Q: The target is a STAS domain-containing protein from Streptomyces: MEPVGPAHWAPAGEHRLLKDANGLLVAELRGDVDLATATGLRLWLDSLLRLDAPGHVVDLRPVAFIDSTGLSLLLRFRGRVLAAERGFALLCDAGQRRLLHAHGTLDVFEPTATLTEALVRAAAGGEPVRRGRPWTPAPPR

The starting minibinder is: PTFWDRVGLKFIGAYERFYAQTKGRWDRDTNEEFLSNLQRGLSLAEKFRVKEPIIAKFKEYVEAVKRMLA

Here is the predicted structure of the unmutated complex.
Amino acid sequence: MEPVGPAHWAPAGEHRLLKDANGLLVAELRGDVDLATATGLRLWLDSLLRLDAPGHVVDLRPVAFIDSTGLSLLLRFRGRVLAAERGFALLCDAGQRRLLHAHGTLDVFEPTATLTEALVRAAAGGEPVRRGRPWTPAPPR
Amino acid sequence: PTFWDRVGLKFIGAYERFYAQTKGRWDRDTNEEFLSNLQRGLSLAEKFRVKEPIIAKFKEYVEAVKRMLA
């Protein structure tokens, strides 16, 4: 008997949740982020919104493959984080940046290349980093 | 192989793995999302001039999912 419905598509299984000193949550994603893994990943990411946090980083650097479904899932999560009035940052490598550009999502995500930059962005309460513009630190927790 | 050829091959592999796990038994909304994903991938593969055998596999799989949804 095969499983029925997407609930049997377990998460990619080795995602990690980290917390920095300011309470920012870092979701370190691993493996494939695609149609086959999207349902489990969506549920896991949604569970992070039930935790108290001033902001979220999604670290894509350990991800081996991401497709349009995976990117849409991350856009959805970003939207939910911002709607909760929390900061959001995406952390990715150069190849992933090229994928974001090709999918037309680079300007929306404005990804960061280092964890330090991602944490600063996420602490700023969701305001995108703009060249030459200072950002406001997130409120104290 | 170029960066885009490797991306295309990974997508083809993900499709083949999808069929092996599910044998097309996902609900309609999931299969429609997969078709949309394949069509987006094919569009990008053509834009970046991915090698023709990879594009042909994309087209084959797009048609396969369309038949499954019909």

A: All structures and binding outcomes here are computed predictions, not measurements.

Q: Would the binder with Asp27→Asn and Glu33→Gly be preferred over the start?

A: No, the start is predicted to bind better and remains the running best. Asp27, in a loop, has no steady target contact, while Glu33, on helix 2, rests against the target's Leu35. The candidate cannot be placed reliably, so contacts don't explain the decline.

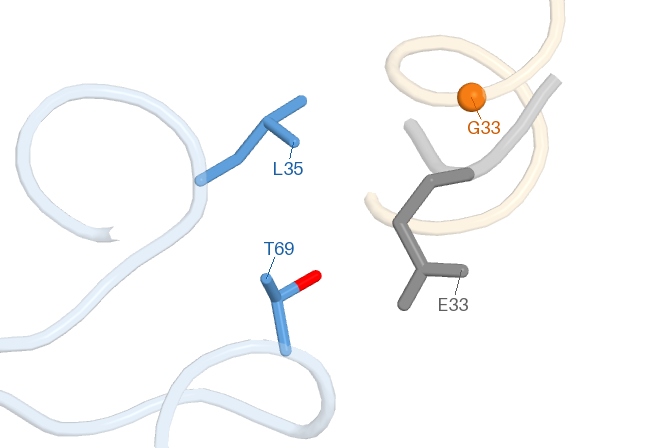
Glu33→Gly, with the old side chain gray, the new residue orange, and target Leu35 and Thr69 blue. The close-ups each come from a single predicted structure, whose polar contacts are dashed; the description keeps to bonds found in a majority of the models.

Q: Does Asn37→Tyr, on helix 2, undermine what the running best does well?

A: No, it improves predicted binding and is kept. Asn37 hydrogen-bonds to target Asp67, Ser68 and Thr69. Tyrosine keeps a bond to Asp67 and lies against Leu35, Asp67 and Thr69. The binder also shifts: its Lys10 trades a bond to the target's Ala64 backbone for a salt bridge with Asp32, while its Phe11 and Ala14 reach target His103 and Asp34. The benefit may lie partly in this repositioning.

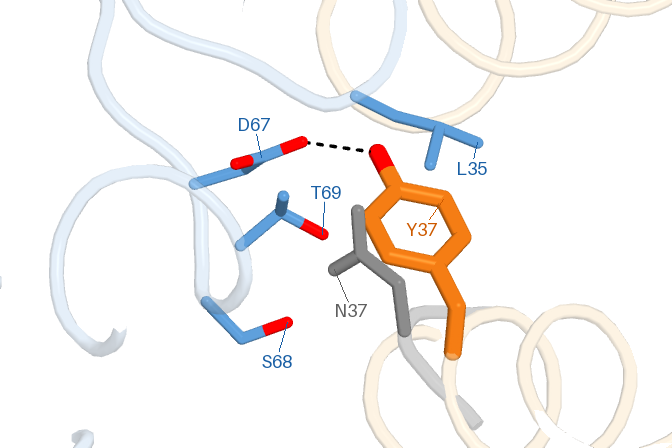
Asn37→Tyr beside target Leu35, Asp67, Ser68 and Thr69.

Q: Is Phe11→Tyr, on helix 1, likely to make the binder stickier?

A: Yes, it is predicted to be far stickier, and it carries forward. The ring still meets target Phe65 and Asp67, and now there are hydrogen bonds to His103 and the Ser68 backbone. The added hydroxyl probably satisfies polar partners without sacrificing aromatic packing.

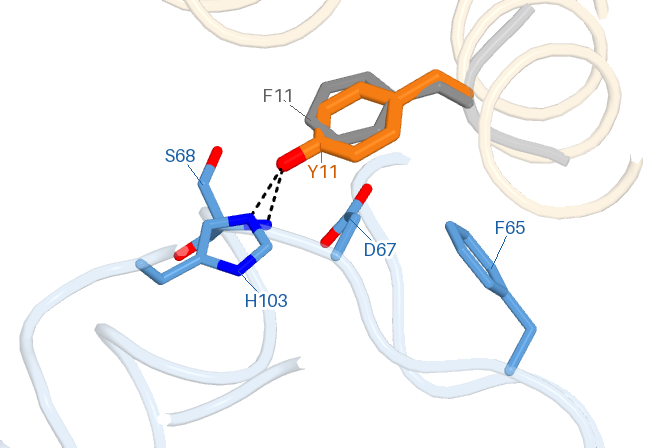
Phe11→Tyr with target Phe65, Asp67, Ser68 and His103.

Q: Is Lys10→Ile, next door, expected to enhance or reduce affinity?

A: It is expected to reduce it sharply, and is dropped. Lys10 pairs with target Asp32 and leans on Phe65, whereas the isoleucine candidate has no dependable placement. Isoleucine's branching near the backbone may suit this helical site poorly; the lost charge need not be the cause.

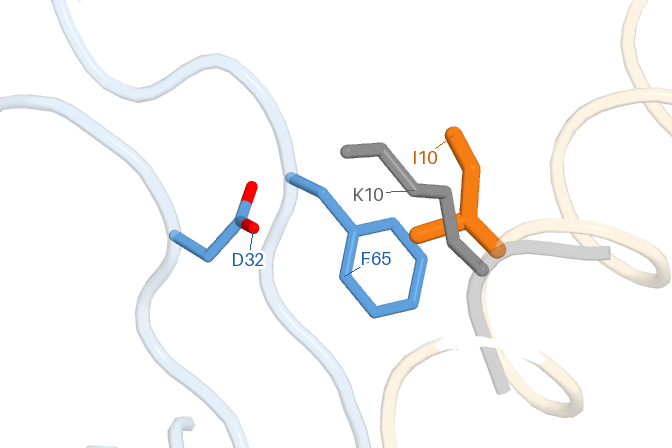
Lys10→Ile near target Asp32 and Phe65.

Q: What does Leu44→Ile, on helix 2, mean for binding?

A: Predicted binding is about the same, so leucine stays. Leu44 touches target Ala102 and His103, while isoleucine reaches only His103. A similar hydrophobic side chain apparently suffices.

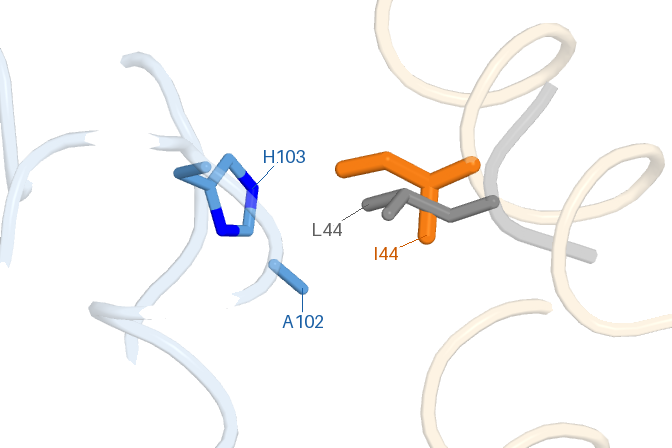
Leu44→Ile with target Ala102 and His103.

Q: Would Tyr37→Asn with Arg40→Val, both on helix 2, be preferred over the running best?

A: Yes, the pair is predicted to bind better, and both are kept. Asn37 restores hydrogen bonds to target Ser68 and Thr69 while retaining the Asp67 bond and Leu35 contact. Arg40 only grazes target Ser68, whereas compact valine settles against it. These gains may outweigh binder Phe18 losing touch with Leu35, but neither swap can be credited alone.

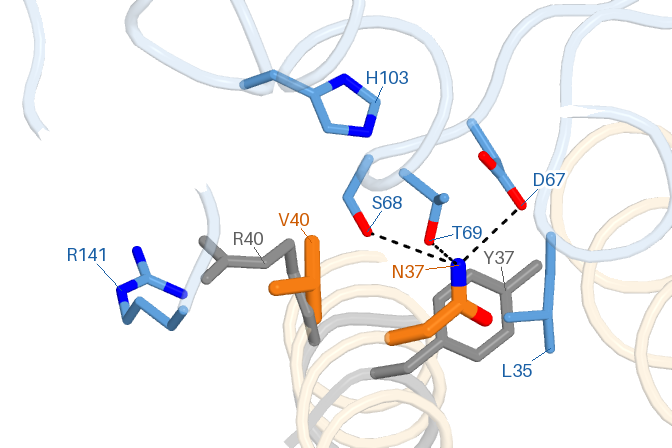
Tyr37→Asn and Arg40→Val with target Leu35, Asp67, Ser68, Thr69, His103 and Arg141.

Q: Do Asn31→Leu and Phe34→Val, on the same helix, undermine the running best?

A: No, they build on its predicted binding, and both carry forward. Position 31 has no steady target contact either way, and Val34 meets target Leu35 as phenylalanine does. Binder Phe18 regains Leu35 and Tyr11 gains packing against target Ser68, although Val7 loses target Phe65. A smaller residue 34 might let its neighbours settle, or leucine might stabilise the helix; their effects aren't separated.

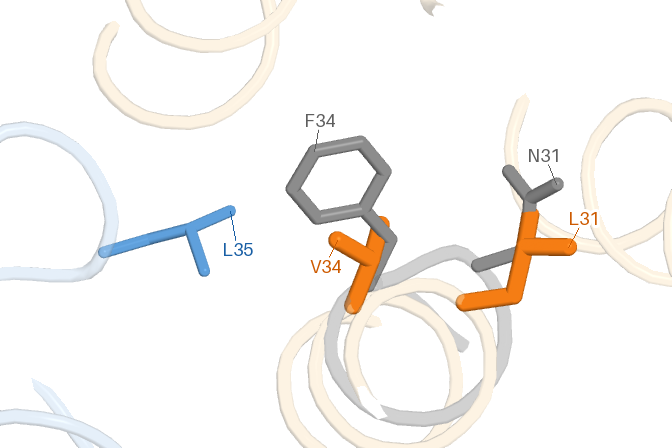
Phe34→Val and Asn31→Leu with target Leu35.

Q: Is Glu33→Gly alone likely to make the binder stickier?

A: No, modelled binding is essentially unchanged, so Glu33 stays. It now only brushes target Thr69, and glycine makes no steady contact. This casts suspicion on Asp27→Asn in the earlier pair, though the surrounding design differs.

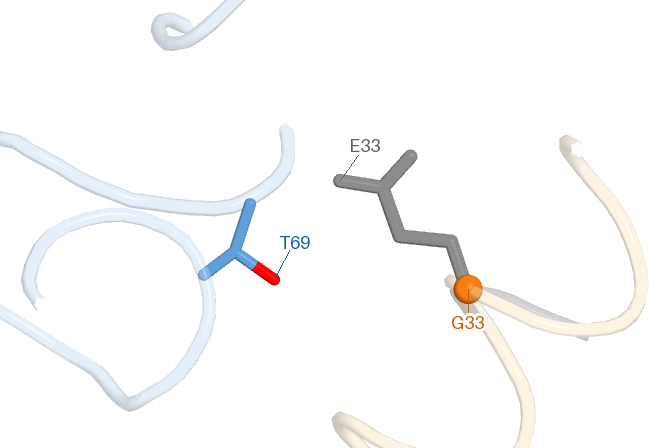
Glu33→Gly beside target Thr69.

Q: Are Lys10→Leu and Asn37→Phe together expected to enhance or reduce affinity?

A: They are expected to reduce it greatly, and neither is kept. Leu10 still touches target Phe65 but cannot form the Asp32 salt bridge. Phe37 lies against target Leu35 and Asp67, without asparagine's bonds to Asp67, Ser68 and Thr69. Lost polar pairing is a plausible cause, though this candidate cannot apportion the blame.

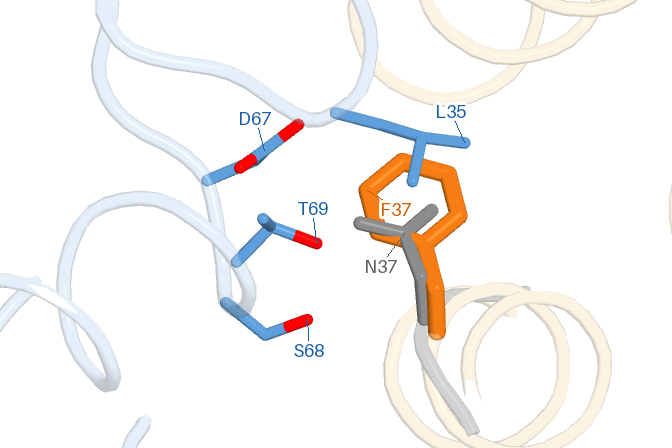
Asn37→Phe with target Leu35, Asp67, Ser68 and Thr69.

Q: How would you summarise the effect of Tyr11→Arg?

A: Predicted binding is much reduced, so tyrosine stays. Arginine keeps the contacts with target Phe65 and Asp67 and the bond to His103, but loses both packing and backbone bonding at Ser68. A new bond from binder Glu33 to target Thr69 doesn't compensate. A flexible, charged chain probably fills this site less well than a rigid ring tipped with a hydroxyl.

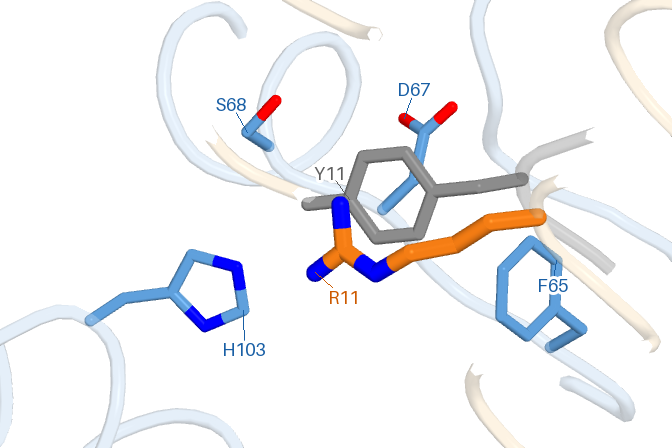
Tyr11→Arg among target Phe65, Asp67, Ser68 and His103.

Q: Would Tyr15→Phe, on helix 1, be preferred over the running best?

A: No, neither is predicted to bind better, and Tyr15 remains. Both rings only skim target Leu35, suggesting that this hydroxyl contributes little.

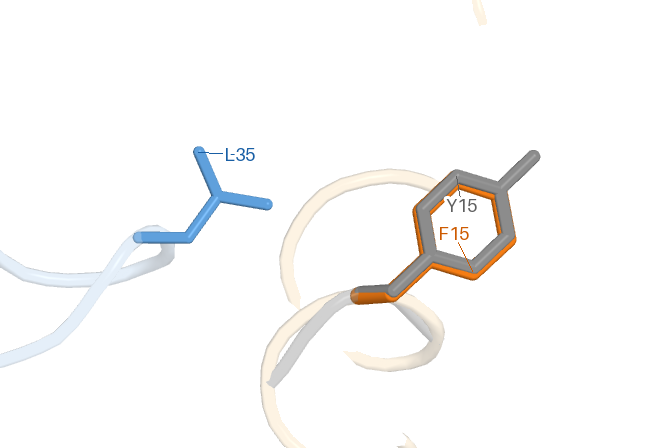
Tyr15→Phe near target Leu35.

Q: Do Tyr15→Val and Arg17→Lys, both on helix 1, undermine the running best?

A: No, the candidate keeps pace in the predictions, but isn't adopted. Arg17's salt bridges with target Asp32 and Asp34 give way to lysine resting on Ala36. Binder Val15 and Glu33 gain packing against target Leu35, while Tyr11 loses its packing against target Ser68. The gains and losses may cancel.

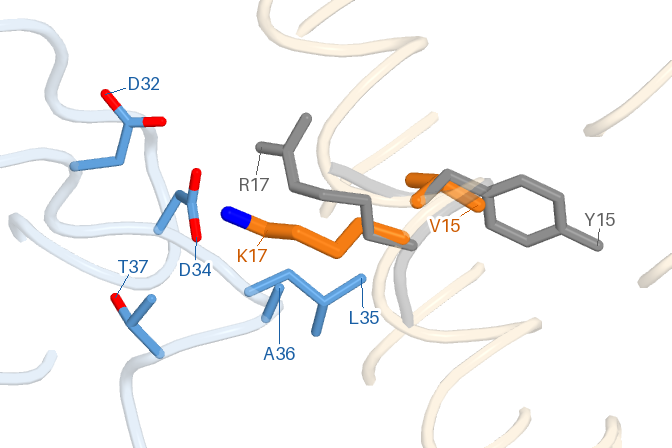
Arg17→Lys and Tyr15→Val with target Asp32, Asp34, Leu35, Ala36 and Thr37.

Q: Is Glu33→Asp likely to make the binder stickier?

A: No, predicted binding holds level, and glutamate stays. The shorter acid loses only a glancing contact with target Thr69, which seems dispensable.

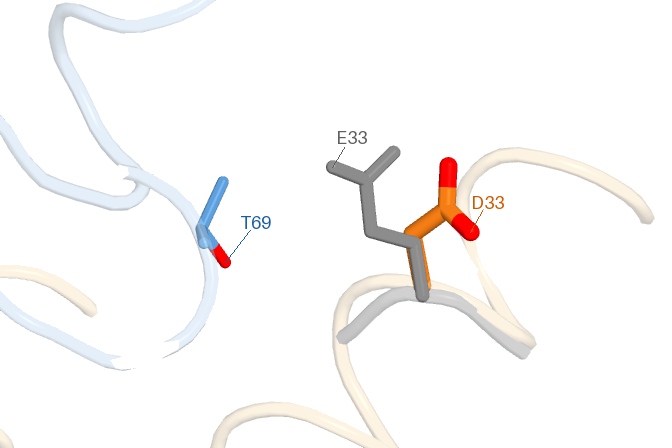
Glu33→Asp beside target Thr69.

Q: Should Tyr11→Val with Asn37→Ser raise or lower affinity?

A: The pair is expected to lower it and is set aside. Of tyrosine's target partners, Val11 keeps only Phe65, losing both hydrogen bonds. Ser37 loses asparagine's bonds and scarcely reaches target Leu35, Asp67, Ser68 and Thr69. Binder Val7 regains Phe65, but both replacements look too short for their sites.

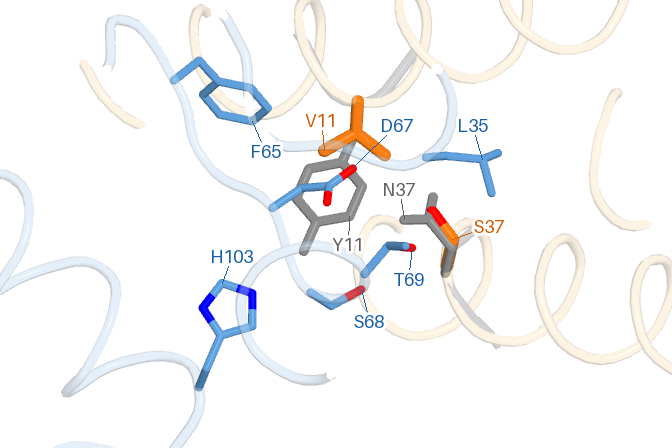
Tyr11→Val and Asn37→Ser with target Leu35, Phe65, Asp67, Ser68, Thr69 and His103.

Q: What is the binding consequence of Tyr15→Ile?

A: Computed binding is practically unaltered, so the running best stands. Isoleucine sits against target Leu35, which tyrosine merely grazes, but the closer contact brings no evident benefit.

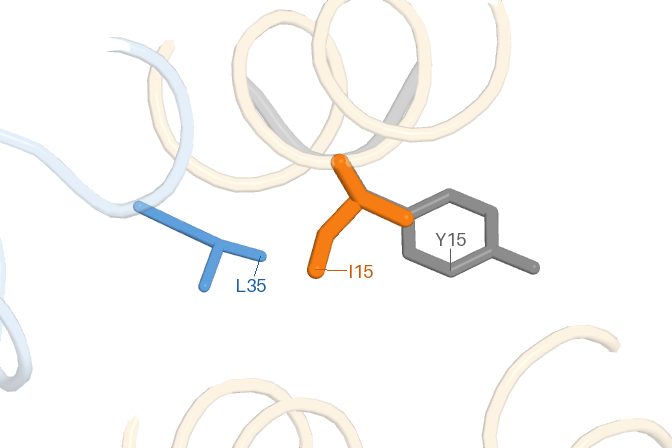
Tyr15→Ile near target Leu35.

Q: Would Glu33→Thr with Asn37→Leu be preferred?

A: No, the running best is predicted to bind better and is retained. Position 33 exchanges a faint contact with target Thr69 for one with Leu35. Leu37 meets target Leu35 and Asp67, but its side chain cannot hydrogen-bond. Since position 33 tolerates other swaps, losing asparagine's bonds is the likelier cause.

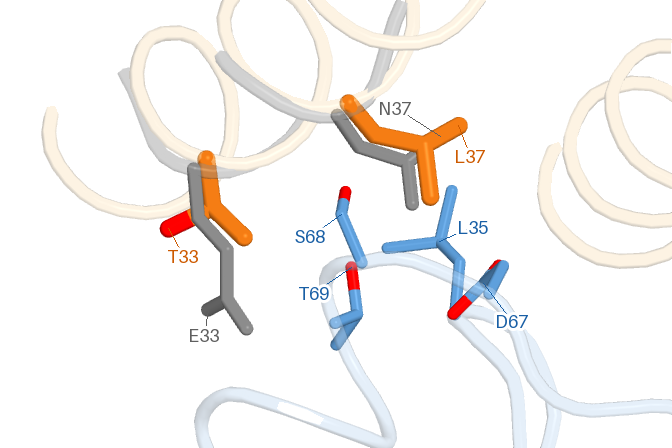
Asn37→Leu and Glu33→Thr with target Leu35, Asp67, Ser68 and Thr69.

Q: Do Phe3→Leu and Lys10→Leu, on helix 1, undermine the running best?

A: No, predicted binding keeps pace, though neither is adopted. Leu3 hardly reaches target Arg98, against which Phe3 rests. Leu10 keeps target Phe65 but loses the Asp32 salt bridge. That bridge therefore seems dispensable, pointing to shape as the trouble with Ile10, and to Phe37 as the main liability in the earlier Leu10 pair.

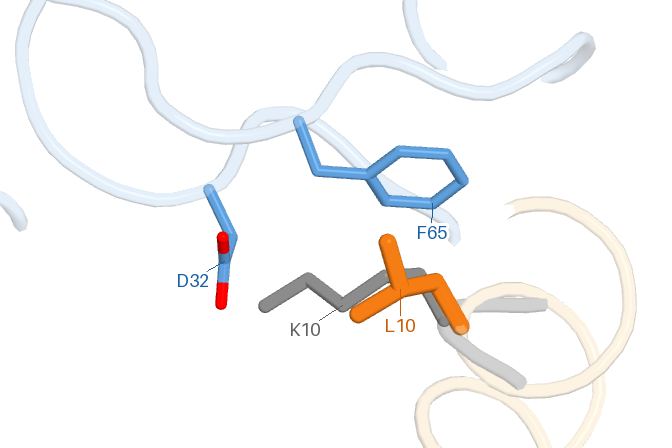
Lys10→Leu with target Asp32 and Phe65.

Q: Which design is best overall?

A: The one carrying Phe11→Tyr, Asn31→Leu, Phe34→Val and Arg40→Val, with position 37 back at asparagine. It has a confidently modelled interface and is predicted to bind far better than the start.

Its sequence is: PTFWDRVGLKYIGAYERFYAQTKGRWDRDTLEEVLSNLQVGLSLAEKFRVKEPIIAKFKEYVEAVKRMLA

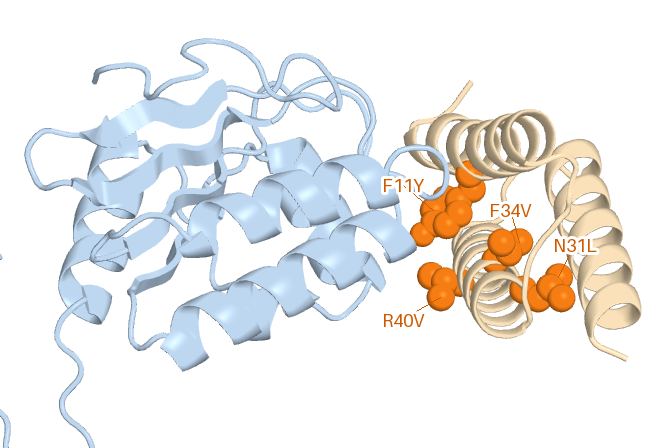
The final complex, with the target pale blue, the binder pale orange, and side chains that differ from the start as orange spheres.

Q: What does this target want from a binder?

A: The predictions favor packing combined with hydrogen bonding around target Phe65, Asp67, Ser68, Thr69 and His103. Tyrosine at binder position 11 is the clearest preference. Position 37 does well with asparagine or tyrosine, both of which bond to Asp67.

Hydrophobic binder residues surround these: Phe18 and Val34 cover target Leu35, Val40 meets target Ser68, and Trp4, Val7, Leu44 and Phe48 line the target helix bearing Leu99, Ala102 and His103. Binder Lys10 and Arg17 pair with target aspartates, though each seems replaceable, and positions 15 and 33 are tolerant.

The predictions argue against isoleucine at 10 and arginine at 11. Less directly, through paired swaps, they also disfavor valine at 11 and nonpolar or very short side chains at 37.